Engineer: The binder covers a mostly helical, largely nonpolar stretch of a DUF2383 domain-containing protein from Cellvibrio.

The target is: MFHLLSDSEVALNELLVACRESIDHYEDAINLSENPVITDSFRKIAAARKPFINKLEEEIRQLGDLPSVPDPDKETSEMIMHHVGAAFTPDYTHELLAQRIEAEENIKYIIAQAHTTQPSETCVNLLNELHAHVEQTIKLFVAATKEIN

The starting three-helix minibinder is: SRRERLIREIVELLVELAKSDDKSSEKIAKVAIFIAEYLESSPDISEETLENLIEQLRKLKEYVEERERQ

A model of the two together, with the target as the first chain:
């Protein structure tokens, strides 16, 4: 039986890929800041986000789709240029926080798009939990940015 | 191989950048070692990506050289 992709399947896979990319970036970003409070928060956020990956994969499979993974070429290019940028910048922490806030805002936008596809009740609960996690992350980084100024 | 040449070019560009900025030279050298080891151990990264990285590093080198000329 041929399977046609629904708007929900597309949106959930975009969300999964964005979440996987964010975890990879957080784990790499630990190596790009000398501020232990900030690197500890990166570690904790990555760890807290990993369970959402499994739940998103389950929702995608139940819709009859296969979970997507990030593009390794794209991620490698991004990570290498961040490492180069950090080498030229005496305190790269401010740049990292700005980039992470922008990425978290994008995940929030993708969550909103997934809601518009009228997903199942189980999926709505998952999206709301992820949204709360992302909102907490943004608030933490906005506060951290103000403290390092 | 072509892949080995591309990785060597990336490292050479990083070394050139390290020489242009004494304050960052040690950090850039450490980054060059990290990148070389990463790319050598990651055969799934395409030659097209390596070529795009070379182009980005060349643009960065031009930017650094132009900034220092002023």
């Amino acid at each position: 039986m041929f399977h046609l992709l629904s708007d929900s399947e597309v949106a959930l896979n975009e969300l999964l890929v964005a979440c996987r990319e964010s975890i990879d970036h957080y784990e790499d970003a630990i190596n790009l800041s000398e501020n232990p409070v900030i690197t500890d928060s990166f570690r904790k956020i990555a760890a807290a986000r990993k369970p959402f990956i499994n739940k998103l994969e389950e929702e995608i499979r139940q819709l009859g789709d296969l979970p997507s993974v990030p593009d390794p070429d794209k991620e490698t290019s991004e990570m290498i240029m961040h490492h180069v940028g950090a080498a030229f910048t005496p305190d790269y922490t401010h740049e990292l926080l700005a980039q992470r806030i922008e990425a978290e805002e994008n995940i929030k936008y993708i969550i909103a798009q997934a809601h518009t596809t009228q997903p199942s009740e189980t999926c709505v609960n998952l999206l709301n939990e992820l949204h709360a996690h992302v909102e907490q992350t943004i608030k933490l980084f906005v506060a951290a940015t103000k403290e390092i100024n | 191989s072509r892949r080995e040449r591309l990785i060597r070019e990336i490292v050479e560009l990083l070394v050139e950048l390290a020489k242009s900025d004494d304050k960052s030279s040690e950090k850039i050298a450490k980054v060059a070692i990290f990148i070389a080891e990463y790319l050598e151990s990651s055969p799934d990264i395409s030659e097209e990506t390596l070529e795009n990285l070379i182009e980005q590093l060349r643009k960065l080198k031009e930017y650094v050289e132009e900034r220092e000329r002023q």

Analyst: That surface runs from P72 to P90. Residues numbered above 70 are the target's, and lower numbers are the binder's. All structures and outcomes here come from computation, not experiment.

Engineer: The first trial makes K27G and Y38E in helix 2, where K27 rests on A87 and Y38 on T76. True or false: predicted binding weakens.

Analyst: True, and no reliable pose emerges. Glycine may loosen the helix, while glutamate puts charge where a ring lay. The starting design remains the baseline.

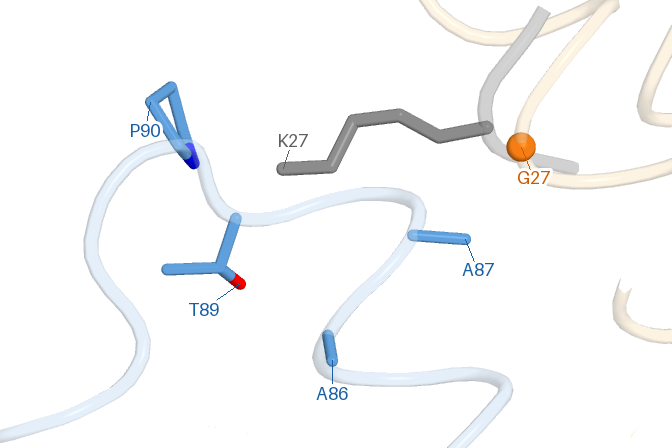
K27G near target A86, A87 and T89, with the old side chain gray, the new residue orange and the target blue. Only one of the repeated predictions is pictured each time, with dashes for its possible hydrogen bonds; the discussion ignores those that don't recur across predictions.

Engineer: Next come S24P, K27L and Y38H. Loop residue S24 hydrogen-bonds to the backbone of A87, while K27 touches A87 and Y38 touches T76. What's the predicted outcome?

Analyst: A large reduction, with the pose uncertain. Proline cannot donate serine's hydrogen bond, but any of the three could be responsible.

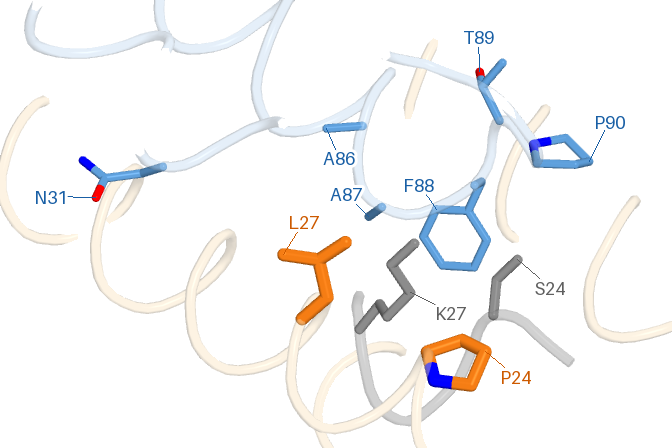
K27L and S24P near target A86, A87 and F88.

Engineer: Say whether S24F with L50I hurts or helps. S24 has that bond to A87, and L50 in helix 3 has no lasting target contact.

Analyst: Neither, by prediction, so the baseline stays. F24 lies against F88 and P90, and I50 stays clear. Nonpolar contact may make up for the lost bond.

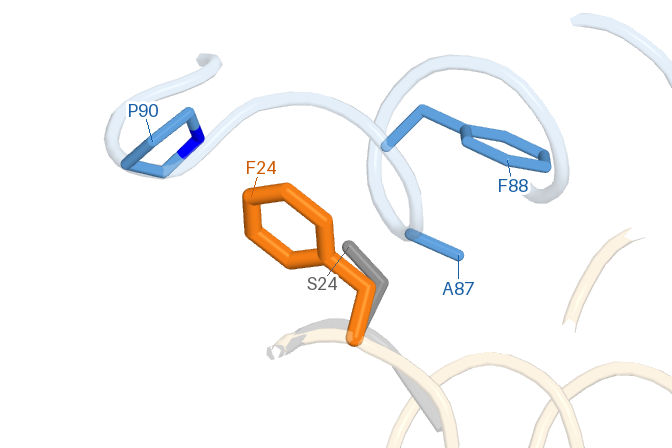
S24F near target A87, F88 and P90.

Engineer: S24M and I35Y replace the same serine and a helix 2 isoleucine touching I80. True or false: the variant binds less tightly.

Analyst: False; predicted binding is roughly equal, and neither is kept. The binder sits differently, with Y35 on V84 and M24 making no consistent contact. The larger ring may prompt the shift.

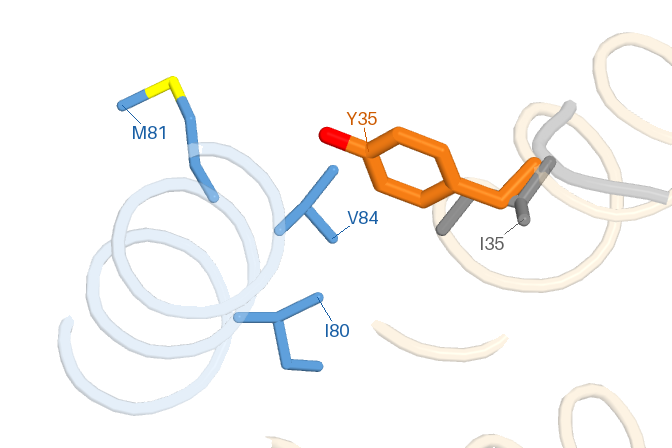
I35Y near target I80, M81 and V84, with the old binder laid onto the new pose.

Engineer: Y38 touches T76, L39 touches I80, and I45, in the loop after helix 2, touches P72 and T76. What comes of Y38L, L39W and I45V?

Analyst: A large predicted reduction, without a dependable pose. Tryptophan might crowd I80, or valine might fall short of P72.

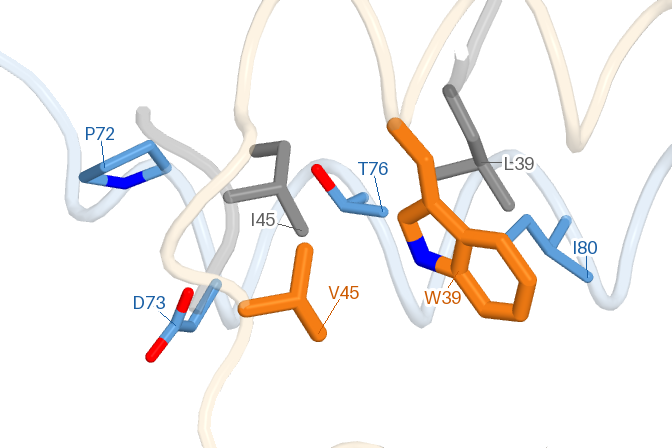
I45V and L39W near target P72, D73, T76 and I80.

Engineer: L17 in helix 1 meets F88, and I45 meets P72 and T76. Do L17I and I45L hurt or help?

Analyst: They hurt predicted binding badly and leave the pose unresolved. Both only move a branch in the side chain, which suggests that shape matters at one or both sites.

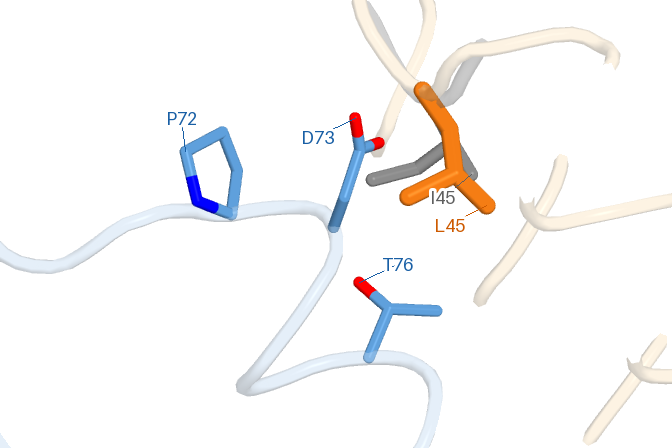
I45L near target P72, D73 and T76.

Engineer: Now L17I, I28Y and I45F. L17 and helix 2's I28 both lean on F88, and I45 on P72 and T76. True or false: binding weakens.

Analyst: True, it is predicted to be far weaker, with no trustworthy placement. The rings may be too bulky, though L17I could also contribute.

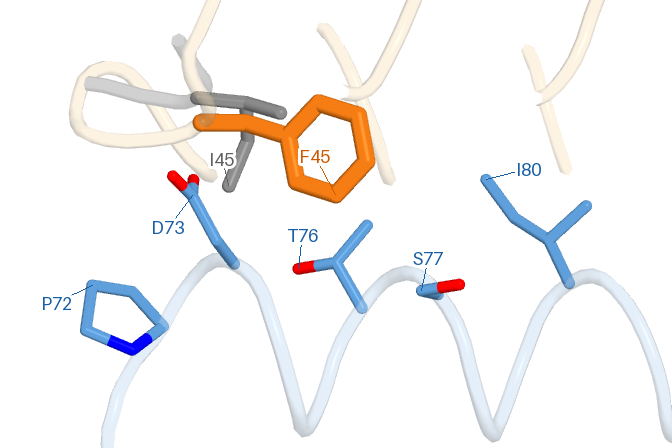
I45F near target P72, D73, T76 and I80.

Engineer: V31 in helix 2 rests against H83 and V84, and Y38 against T76. What's the outcome of V31A with Y38L?

Analyst: A predicted improvement, and this becomes the baseline. A31 only grazes H83 and A87, while L38 touches T76 and I80. S24 loses its bond, but K27 now hydrogen-bonds to the backbone of A86 and T89. Smaller side chains may let helix 2 settle better, though neither substitution can be credited alone.

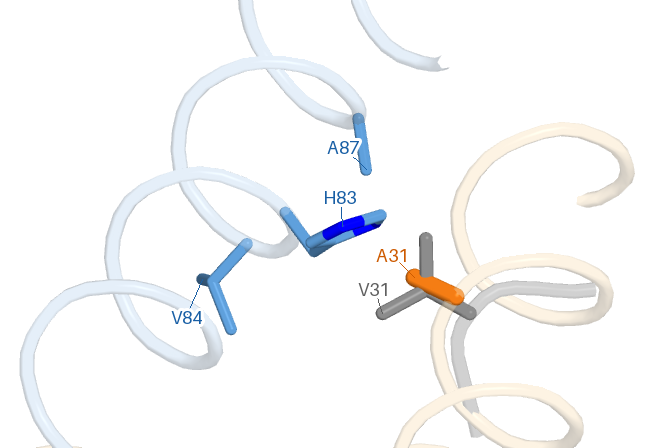
V31A near target H83, V84 and A87.

Engineer: Say whether K27Q, F34S and T49V hurt or help. K27 has those backbone bonds and touches A87, F34 in helix 2 lies on H83, and T49 in helix 3 hydrogen-bonds to D73.

Analyst: They hurt greatly in the prediction, and the pose is unclear. The variant gives up a charge, an aromatic ring and a hydroxyl, each a plausible loss.

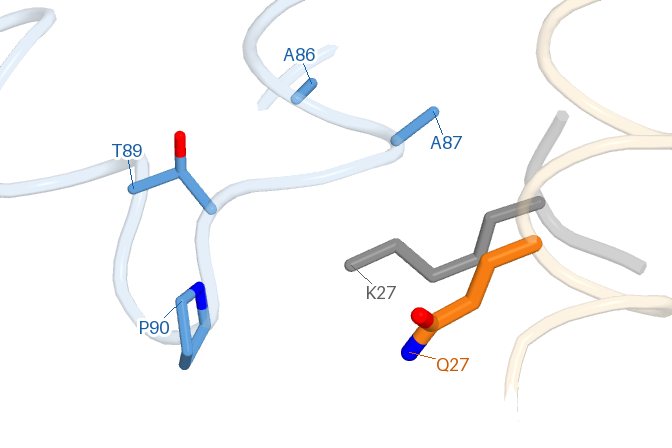
K27Q near target A86, A87 and T89.

Engineer: Loop residue S46 bonds to D73 through backbone and side chain, and L53 in helix 3 touches I80 and M81. True or false: S46T with L53H weakens binding.

Analyst: True, modelled binding is much weaker. No convincing pose forms, so there are no contacts to explain why.

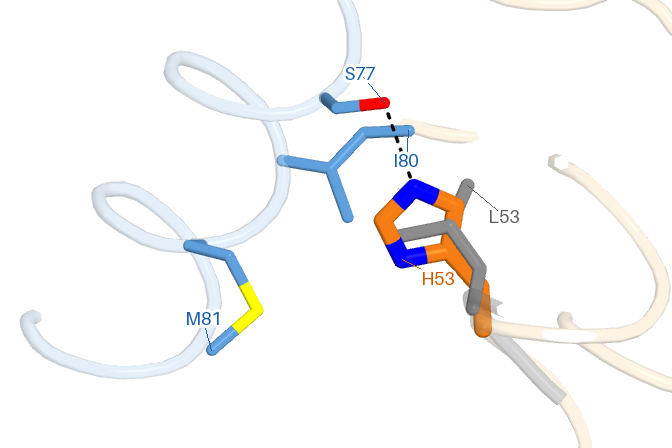
L53H near target S77, I80 and M81.

Engineer: What about S24R with S46T? S24 now only brushes A87 and F88, and S46 holds D73.

Analyst: A predicted improvement, and both carry forward. R24 lies along F88 and hydrogen-bonds to its backbone, while K27's backbone bonds disappear. T46 keeps the bonds to D73 and nestles against it too. Threonine retains the hydroxyl and adds a methyl, which may help, as may arginine's reach.

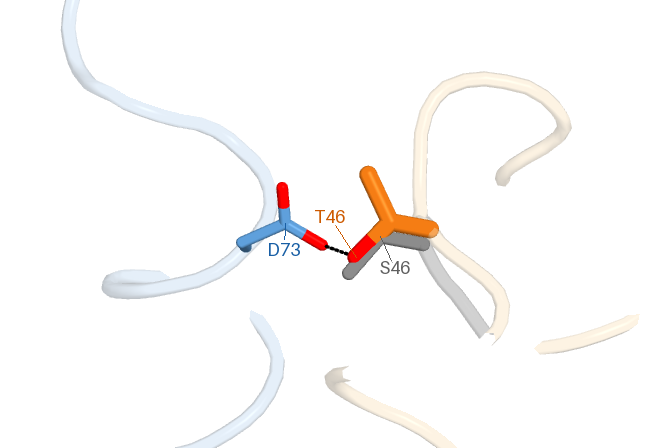
S46T beside target D73.

Engineer: L14 in helix 1 skims V84, and I45 sits on P72 and T76. Do L14Y and I45L hurt or help?

Analyst: They hurt predicted binding severely. Y14 reaches V84 and A87, and L45 touches D73 and T76 but misses P72. D44 also loses P72, and I28 loses F88. The new contacts apparently cannot offset losses at both ends of the patch.

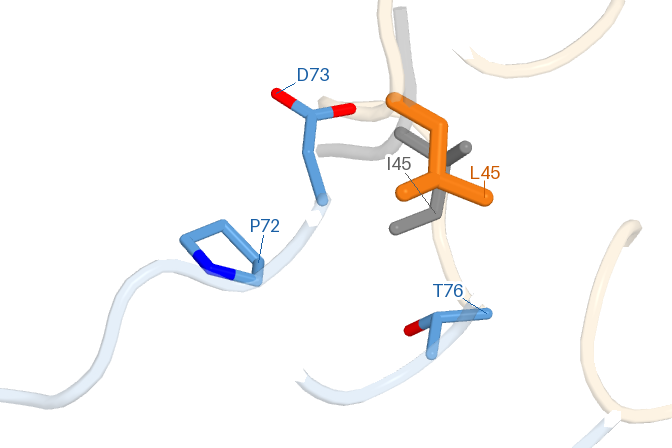
I45L near target P72, D73 and T76.

Engineer: A31M and I45N come next. A31 has slight contact with H83 and A87, and I45 covers P72 and T76. True or false: binding weakens.

Analyst: True, by a wide predicted margin, with no settled pose. Methionine may overfill a tight space, and asparagine makes a nonpolar contact site polar.

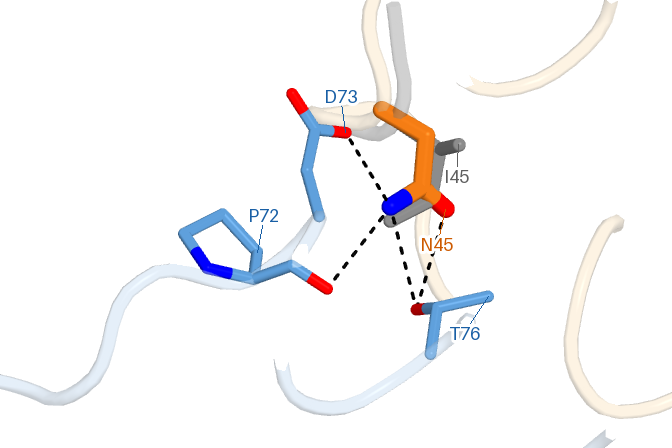
I45N near target P72, D73 and T76.

Engineer: I28 touches F88, and T49 hydrogen-bonds to D73. What's the outcome of I28V with T49I?

Analyst: A predicted reduction. The binder appears to turn end for end: V28 meets D73, T76 and S77, with a backbone bond to D73, while I49 meets F88. T49's hydroxyl may help set the orientation.

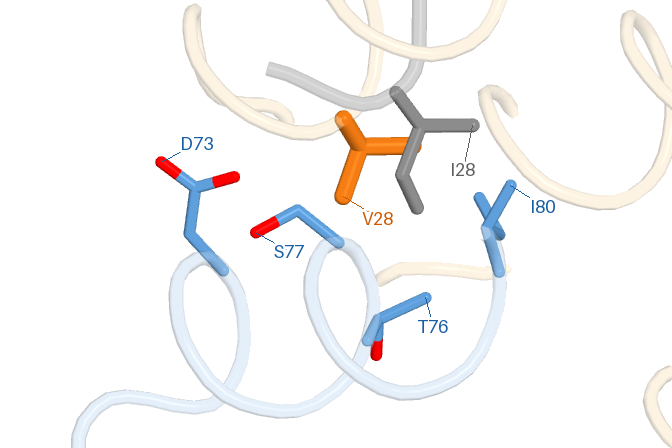
I28V near target D73, T76 and S77, with the old binder laid onto the new pose.

Engineer: Say whether L14R, L53H and E68A hurt or help. L14 skims V84, L53 touches S77, I80 and M81, and E68 in helix 3 has no regular target contact.

Analyst: They help predicted binding and form the new baseline. H53 hydrogen-bonds to S77 and still touches I80, while R14 and A68 make no stable contact. K27 regains its backbone bonds and I28 adds A87, but L17 and R24 let go of F88. Histidine may suit this boundary between polar and nonpolar surface. Yet H53 with T46 fared poorly earlier, so the surrounding substitutions seem to matter.

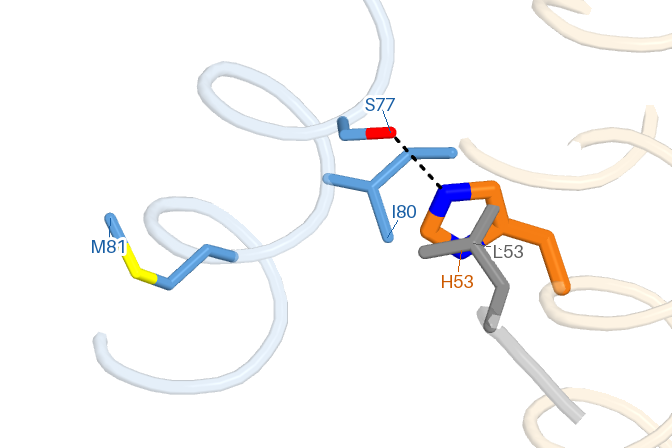
L53H near target S77, I80 and M81.

Engineer: I45 now touches P72, D73 and T76, while L57 in helix 3 has no persistent contact. True or false: I45V with L57R weakens binding.

Analyst: True, the predicted drop is large and the pose doubtful. Valine may cover too little, or arginine may disturb the binder's own packing.

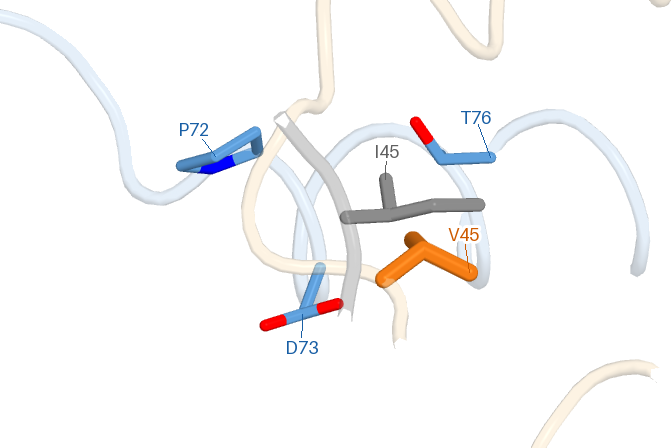
I45V near target P72, D73 and T76, with the variant laid onto the earlier design's pose.

Engineer: What results from R8D, Q56I and Y63A? R8 in helix 1 is off the interface. In helix 3, Q56 grazes I80 and V84, and Y63 rests on F88.

Analyst: No meaningful predicted shift, so the baseline stands. D8 stays clear, I56 grazes the same residues, and A63 hardly reaches F88. I35 gains H83, while I28 loses A87 and H53 loses its bond to S77. Neither that bond nor Y63's ring looks essential.

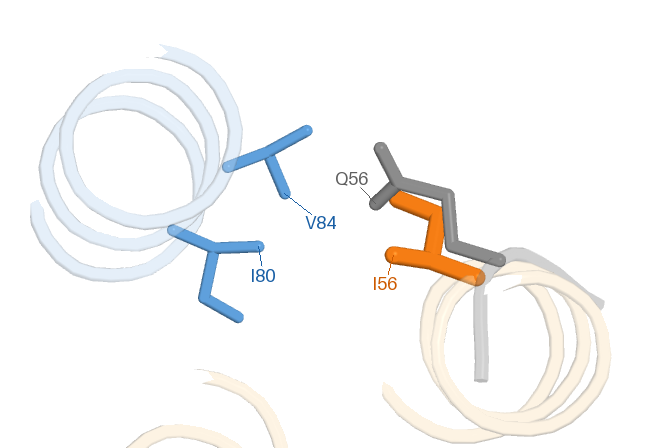
Q56I near target I80 and V84.

Engineer: A29 in helix 2 makes no steady contact, and I45 touches P72, D73 and T76. Do A29V and I45V hurt or help?

Analyst: They hurt predicted binding sharply, leaving no credible pose. Every variant replacing I45 has fared far worse, which points to that residue, although it never changes alone.

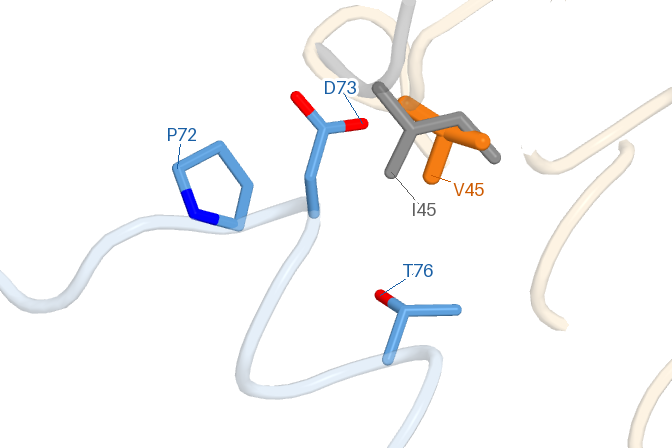
I45V near target P72, D73 and T76, with the variant laid onto the earlier design's pose.

Engineer: L57 sits off the target, and Y63 on F88. True or false: L57R with Y63A weakens binding.

Analyst: True, it is predicted to be far weaker, with an uncertain pose. Y63A was tolerated before, so suspicion falls on L57R, perhaps because it buries a charge in the binder.

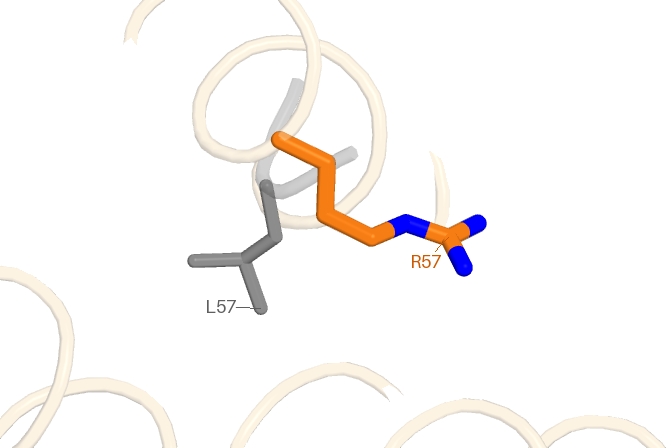
L57R, with the variant laid onto the earlier design's pose and no target residue close enough to draw.

Engineer: Which design is best overall?

Analyst: The one carrying L14R, S24R, V31A, Y38L, S46T, L53H and E68A. Its modelled interface is confident, and its predicted binding is far better than the start's.

Its sequence is: SRRERLIREIVELRVELAKSDDKRSEKIAKAAIFIAELLESSPDITEETLENHIEQLRKLKEYVEERARQ

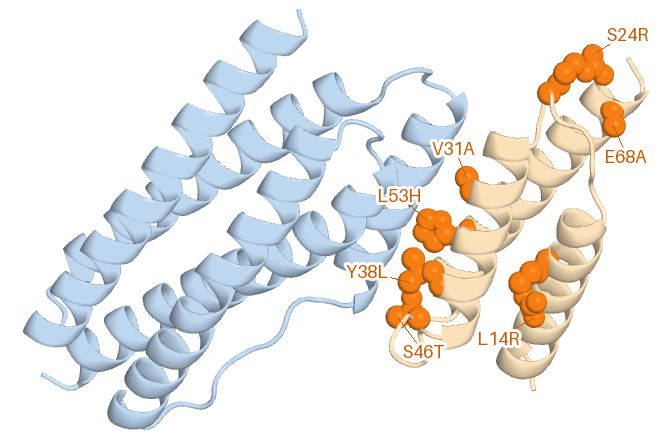
The final complex, with the target pale blue, the binder pale orange and the side chains that differ from the start as orange spheres.

Engineer: What does this target want from a binder?

Analyst: At one end, the predictions favor isoleucine at 45 against P72, D73 and T76, with hydroxyl side chains at 46 and 49 bonding to D73. In the middle, they favor nonpolar L38 on T76, I35 and L39 on I80, and aromatic F34 on H83, with a small residue at 31. Histidine at 53 can pair with S77 in the right setting. At the other end, K27 bonds to the backbone of A86 and T89, while I28, L60 and the more dispensable Y63 cover F88.

Since substitutions always came in groups, the warnings are inferences. The predictions argue against replacing I45, even with leucine or valine, removing T49's hydroxyl, giving up K27, enlarging position 31, or putting arginine at 57.